# Designing a minibinder for an actinobacterial ADP ribosyltransferase domain

The target is an ADP ribosyltransferase domain-containing protein from Mycobacteriales, and the binder is a 93-residue minibinder.

Target sequence: MVDYTGDGHKRINQWLRRGQVPVEPAVAAKVKDIDAVLATNPLAQPTVLTRTIDMQETFKIARGEDLSKIVGTQRTELGYMSTTRLPGGGSTREYKAPVRLAIHAPAGVPAAAIEDISVYPGQGEILLGRGLRYLVTTAAYDAKIGMWRATIEVA

Starting design, the first template: MLSEKFDKAKSEDEALELLEILKDNAIAYLKKKGLDNIDTLFDVRGQAAKLANAVFKSSDLDKERKYLYEFLSEIKKIYKKNGASQYDDPLKV

The predicted pose of the binder on its target:
Amino acid sequence: MVDYTGDGHKRINQWLRRGQVPVEPAVAAKVKDIDAVLATNPLAQPTVLTRTIDMQETFKIARGEDLSKIVGTQRTELGYMSTTRLPGGGSTREYKAPVRLAIHAPAGVPAAAIEDISVYPGQGEILLGRGLRYLVTTAAYDAKIGMWRATIEVA
Amino acid sequence: MLSEKFDKAKSEDEALELLEILKDNAIAYLKKKGLDNIDTLFDVRGQAAKLANAVFKSSDLDKERKYLYEFLSEIKKIYKKNGASQYDDPLKV
């Protein structure tokens, strides 16, 4: 889990999102270890979590376009999702086109609390397992916060 | 029949409420038939979310009523794809 925090998590998630190519045995071993840890502590009950993502990176929707066009689509997050129980989500400063994502995760989703070892304290406090399938249920621009809000429901 | 209420919807809010009722009834019917696997439920909820968004963005009540009929048609296709009768009224549980 230590290797997942900081810059290591970006390389792991990039590799996963590329479909695990090229073959990287050291990254694959870390993924196996992370999966094993997450499997031991699944969510005990339905949980609402938040996450900030980039509209272009995550959904491939250009800045300035209408994100609501992805409503009703099913998608898979191949990497791990760093989330928080805080309704405001994490920092938005690093994102060119931030979206505040509300994640409705059912009981049984693999998870682990990671706030004690996070490089970014107060953000990404709960790590969700990789390969989660989800439905985009809402997306609307919130002028009060200057960014899109979207809701997803994990399978 | 829920379809009879589609033509009588007087507002966007009423159209959205009818769409929610139709979604809930379709899910209940699929559960009753043992056809409520996650793929099927996501198909129903995905269509509901897509058409609710279309209703929310529209200012044309006639178009909003047409979205209700579109949703009913999509539900019947989901029923047929999963071995349920395409002629069943989604309000029948």

Every structure and every binding outcome below is computed by a structure prediction model; none has been measured in an assay.

## Helix 3 against the target's Y134, L135 and A155

Q: Round 1 makes three substitutions in the binder's helix 3, F42V/R45F/K50P. Is this a neutral change as far as binding goes?

A: No, it's predicted to be strongly detrimental, so the template stays. F42 packs on the target's Q74, Y134, L135 and A155, R45 forms a salt bridge with E153, and K50 lightly brushes V71 and G72. The model finds no reliable placement for the variant. Losing an aromatic ring and a positive charge, and putting a helix-breaking proline mid-helix, could each contribute; the round can't separate them.

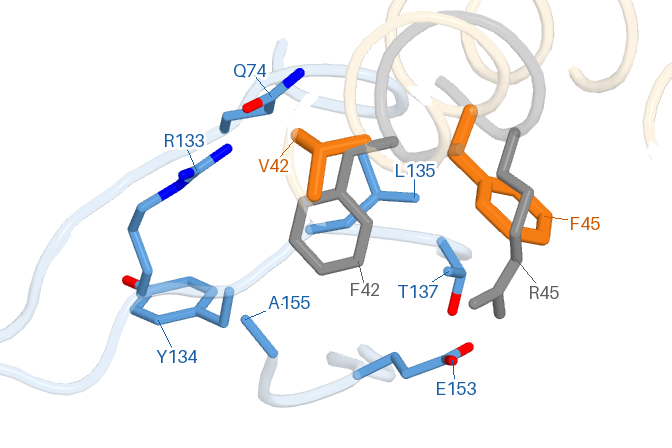
Close-up of F42V and R45F laid onto the earlier design's pose, with the old side chains in gray, the new ones in orange and target residues, including Y134, L135 and E153, in blue. Only one of the repeated predictions is pictured each time, with dashes for its possible hydrogen bonds; some don't hold up in repeat predictions, and the text doesn't count them.

Q: Round 2 is the single substitution N53Q, further along helix 3. Does it confer improved recognition of the target?

A: No, recognition is predicted to worsen, and the template is unchanged. N53 rests against the target's V71, and with glutamine the model no longer settles on a binding pose. Glutamine is as polar as asparagine but longer, so the likely problem is extra bulk that offers the greasy valine nothing in return.

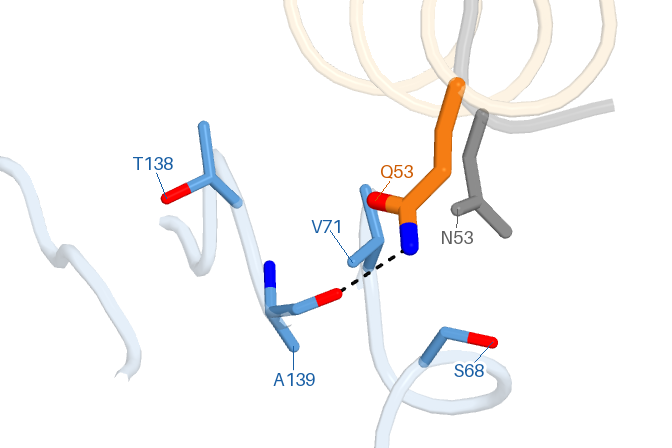
Close-up of N53Q near the target's S68, V71, T138 and A139.

Q: Round 3 combines F42H/G46L/A49Y, all on helix 3. Is binding to the target tightened or loosened?

A: Loosened, and by a wide margin in the prediction; the template holds. F42 has its packing role, G46 only grazes G72 and L135, and A49 sits against T137. No dependable pose emerges for the triple variant. Histidine is smaller and more polar than phenylalanine, while leucine and tyrosine add bulk where the template has very small residues. Any of these may be to blame.

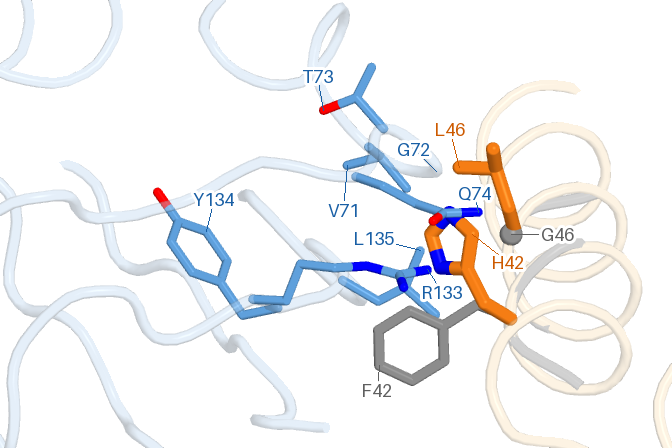
Close-up of F42H and G46L laid onto the earlier design's pose, near the target's G72, Q74, Y134 and L135.

Q: Round 4 is F42Y alone, which keeps the ring and adds a hydroxyl. Is it neutral for binding?

A: No, it's detrimental by prediction, and F42 stays in the template. Y42 keeps the packing on Q74, Y134, L135 and A155, and even gains hydrogen bonds to the backbone of the target's E153 and A155. A plausible reading is that burying a polar hydroxyl costs more than those bonds return.

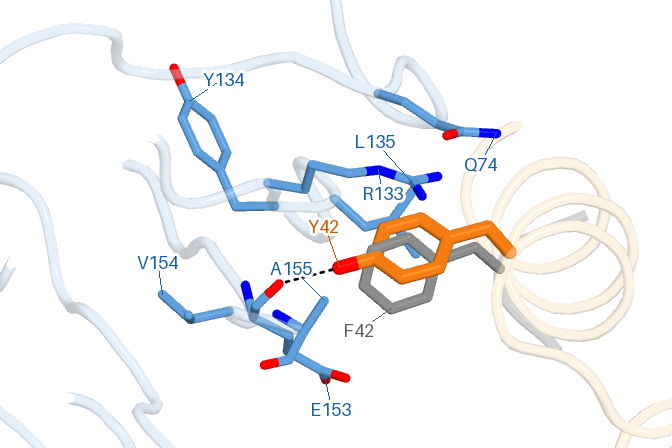
Close-up of F42Y near the target's Q74, Y134, L135, E153 and A155.

## Helix 3 beside V71 and T137

Q: Round 5 tests A49Q. Does it confer improved recognition of the target?

A: No, recognition is predicted to be far worse, so alanine remains. A49 packs on the target's T137, and the glutamine variant has no trustworthy pose. As this is a single substitution, the effect belongs to position 49 itself. The likely reason is size: a long polar side chain replaces a very small one.

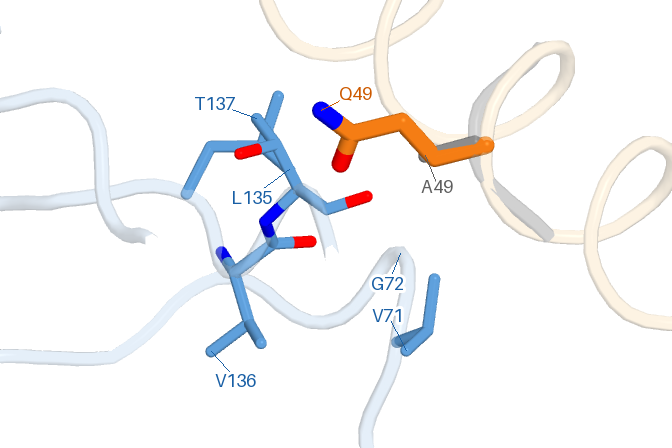
Close-up of A49Q laid onto the earlier design's pose, near the target's V71, G72, V136 and T137.

Q: Round 6 returns to position 53 with N53V. Is binding tightened or loosened?

A: Tightened, according to the model, and V53 is carried into the template. The residue touches the same target partner, V71, before and after. What changes is the character of the contact: valine is nonpolar, like the target residue it meets, and that match probably accounts for the gain.

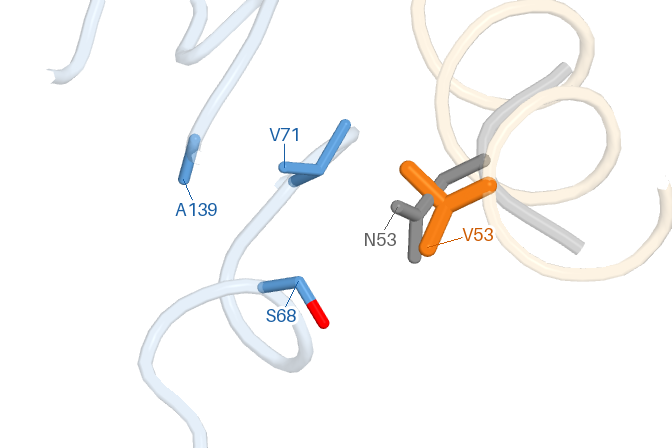
Close-up of N53V near the target's S68, V71 and A139.

Q: Round 7 combines F42M/A49Y/V53K. Is that a neutral change?

A: No, it's expected to be severely detrimental, and the template is kept. The variant replaces three packing residues at once: F42 on its cluster of four target residues, A49 on T137, and V53 on V71. The model can't place it with confidence. Methionine lacks the aromatic ring, tyrosine is much larger than alanine, and lysine brings a charge to a greasy contact, but their shares can't be told apart.

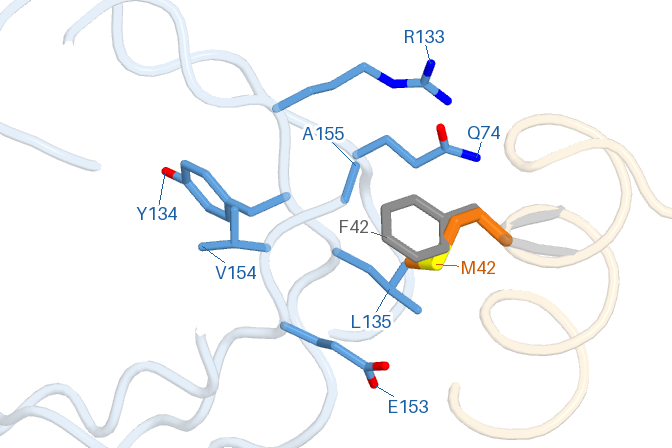
Close-up of F42M laid onto the earlier design's pose, near the target's Q74, Y134, L135 and A155.

## Positions 38 to 45 facing R133, E153 and A155

Q: Round 8 makes the substitutions F42Y/D43A/R45K. Do they confer improved recognition?

A: Yes, recognition is predicted to improve, and all three enter the template. Y42 again packs as phenylalanine did and bonds to the backbone of E153 and A155. A43 gives up a hydrogen bond to the target's Q74, and K45 preserves the salt bridge with E153. Since F42Y alone scored as a loss in round 4, the benefit more likely comes from D43A, R45K or both, though the contacts don't show how.

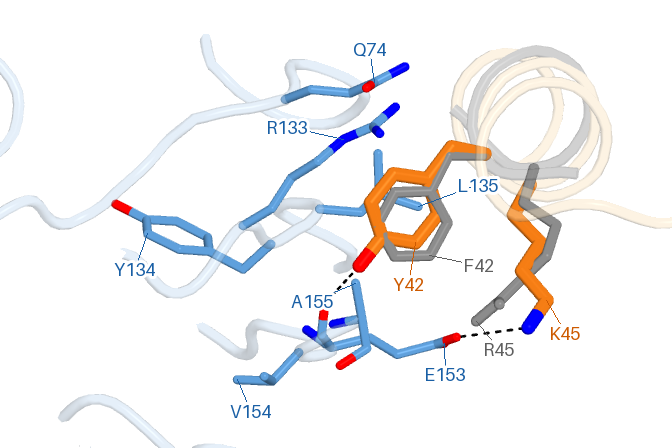
Close-up of F42Y and R45K near the target's Q74, Y134, L135, E153 and A155.

Q: Round 9 swaps one nonpolar residue for another, I38M. Is binding tightened or loosened?

A: Loosened, and heavily, in the prediction; I38 stays. Yet both side chains pack on the target's R133 and A155, so the listed contacts don't explain the drop. Methionine is more flexible than the branched isoleucine, which may make it a poorer fit, but that is only a guess.

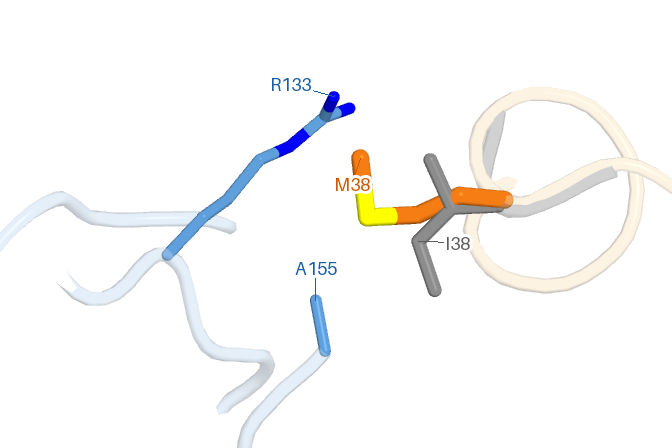
Close-up of I38M near the target's R133 and A155.

Q: Round 10 takes position 42 back to phenylalanine, Y42F. Is it neutral?

A: No, it's beneficial by prediction, and F42 rejoins the template alongside A43, K45 and V53. The hydrogen bonds to the backbone of E153 and A155 disappear, while the ring still packs on Q74, Y134, L135 and A155, and now on E153 too. This mirrors round 4, and supports the inference that a purely nonpolar ring suits this site better.

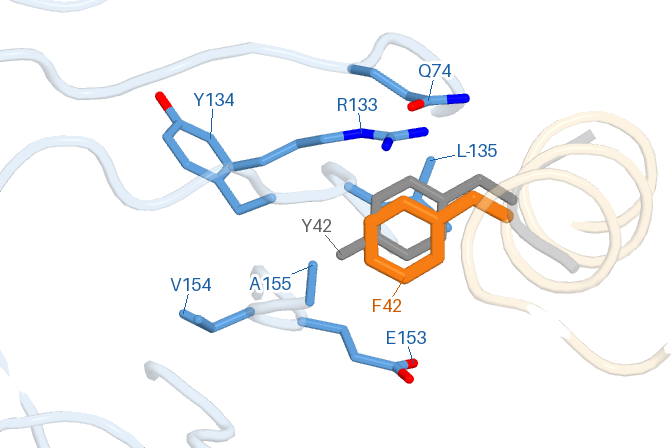
Close-up of Y42F near the target's Q74, Y134, L135, E153 and A155.

## The lysines and the length of helix 3

Q: Round 11 alters three lysines, K45L/K50R/K57E. Does this confer improved recognition?

A: No, recognition is predicted to be far worse, and the lysines stay. K45 pairs with the target's E153; K57 pairs with D66 and hydrogen-bonds to S68; K50 makes only slight contact with V71 and G72. No credible pose survives. Leucine removes one charge, and glutamate would face D66 with a like charge, so electrostatics is the natural suspect, with no way to divide the blame.

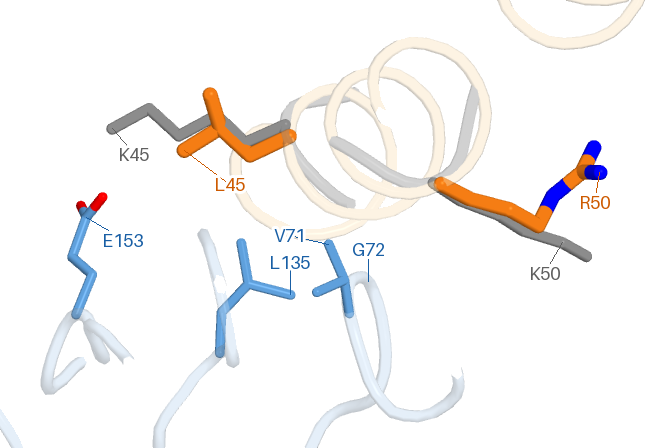
Close-up of K45L and K50R laid onto the earlier design's pose, near the target's V71, G72, L135 and E153.

Q: Round 12 combines I38M/A49H/K57L. Is binding tightened or loosened?

A: Loosened, by a large predicted margin, and the template stands. I38 packs on A155, A49 on T137, and K57 holds its salt bridge with D66. The variant yields no firm pose. I38M was already costly alone, so it may suffice; the bulkier histidine and the uncharged leucine could add to the harm.

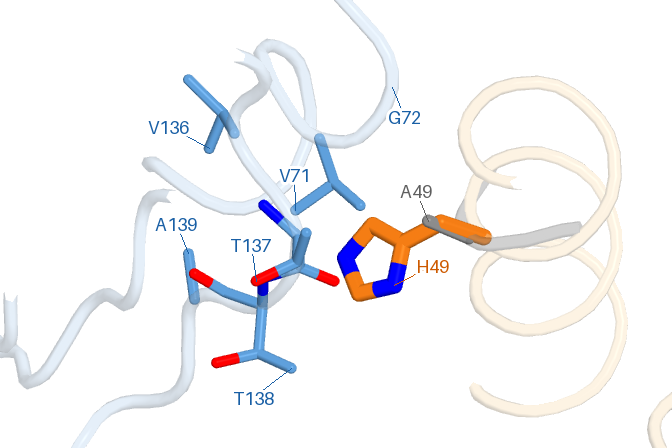
Close-up of A49H laid onto the earlier design's pose, near the target's V71, G72, V136 and T137.

## Away from the contact surface

Q: Round 13 substitutes M1S/L22A/F56S, in the N-terminal loop, helix 2 and helix 3. Is it neutral?

A: No, the model rates it beneficial, and all three join the template. None of these residues has a lasting contact with the target before or after, so the interface doesn't explain the gain. All three changes trim larger nonpolar side chains, but which one matters is unknown.

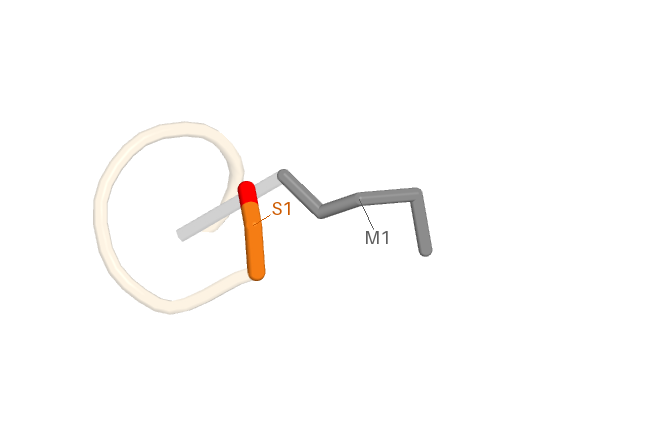
Close-up of M1S, with no target residue close enough to be drawn.

Q: Round 14 is Y79F, on helix 4. Does it confer improved recognition?

A: No; recognition is predicted to be essentially unaffected, and Y79 stays. Neither side chain has a steady contact with the target, which fits a change that only removes a hydroxyl.

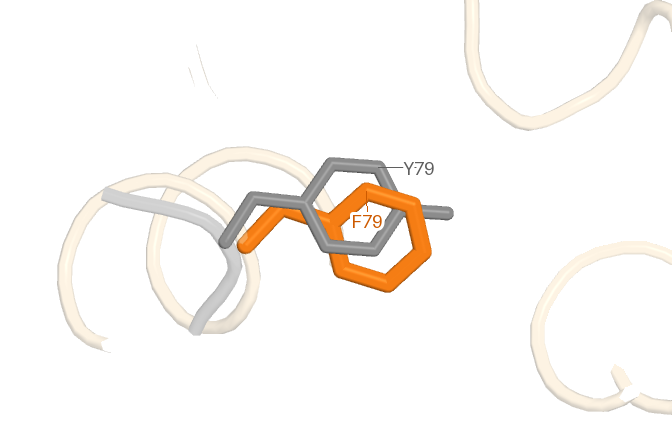
Close-up of Y79F, with no target residue close enough to be drawn.

Q: Round 15 is D89L, in the C-terminal loop. Is binding tightened or loosened?

A: Seemingly neither, by prediction, so D89 remains. Swapping a charge for a nonpolar side chain is a big chemical change, but it happens at a position with no steady target contact.

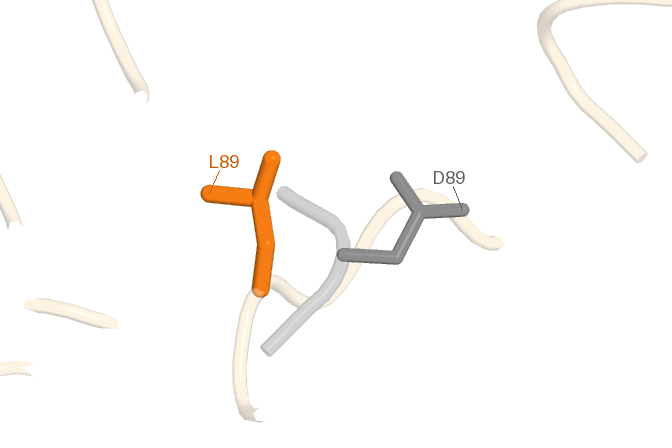
Close-up of D89L, with no target residue close enough to be drawn.

## Position 45 opposite E153

Q: Round 16 isolates one lysine with K45A. Is it neutral?

A: No, it's predicted to be strongly detrimental, and K45 is kept. The lysine packs on the target's E153 and forms a salt bridge with it; with alanine, the model reaches no convincing pose. Alanine has neither the charge nor the reach, which likely explains the loss.

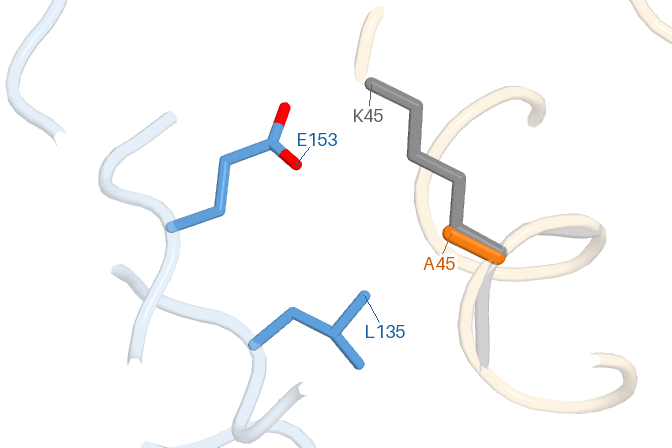
Close-up of K45A laid onto the earlier design's pose, near the target's L135 and E153.

## What this target wants from a binder

The best design overall is the template from round 13, predicted to bind far better than the start. It carries M1S, L22A, D43A, R45K, N53V and F56S.

Final design: SLSEKFDKAKSEDEALELLEIAKDNAIAYLKKKGLDNIDTLFAVKGQAAKLAVAVSKSSDLDKERKYLYEFLSEIKKIYKKNGASQYDDPLKV

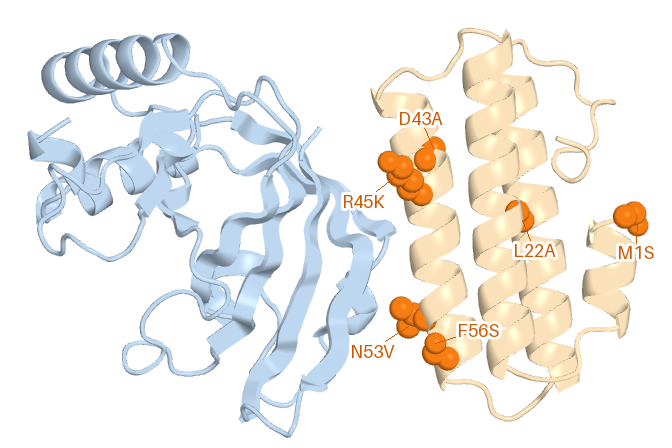
The whole final complex, with the target in pale blue, the binder in pale orange and the side chains that differ from the start as orange spheres.

The predictions favor one helix that presents a nonpolar face with charges around it. At position 42, phenylalanine is preferred against Q74, Y134, L135 and A155: tyrosine loses in both direct comparisons, and valine, histidine and methionine appear only in failed combinations. Position 38 favors isoleucine over methionine, for reasons the contacts leave open.

Position 49, against T137, should stay small. Glutamine fails there alone, and tyrosine and histidine fail in company. Position 53 wants a compact nonpolar side chain for V71; valine beats asparagine, while glutamine does worse.

Position 45 needs a positive charge for E153. Lysine serves well, and alanine is costly. K57, facing D66 and S68, probably matters for the same reason, though it was only changed alongside other residues. D39 keeps a salt bridge with R133 throughout, but was never tested.

What to avoid, then, is bulk at 49, added polarity at 42 or 53, and loss of charge at 45. Extra hydrogen bonds aren't automatically worth having: the ones tyrosine gains at 42 don't pay for themselves in the model. Residues away from the interface can still shift the prediction, as round 13 suggests, even when no contact explains why.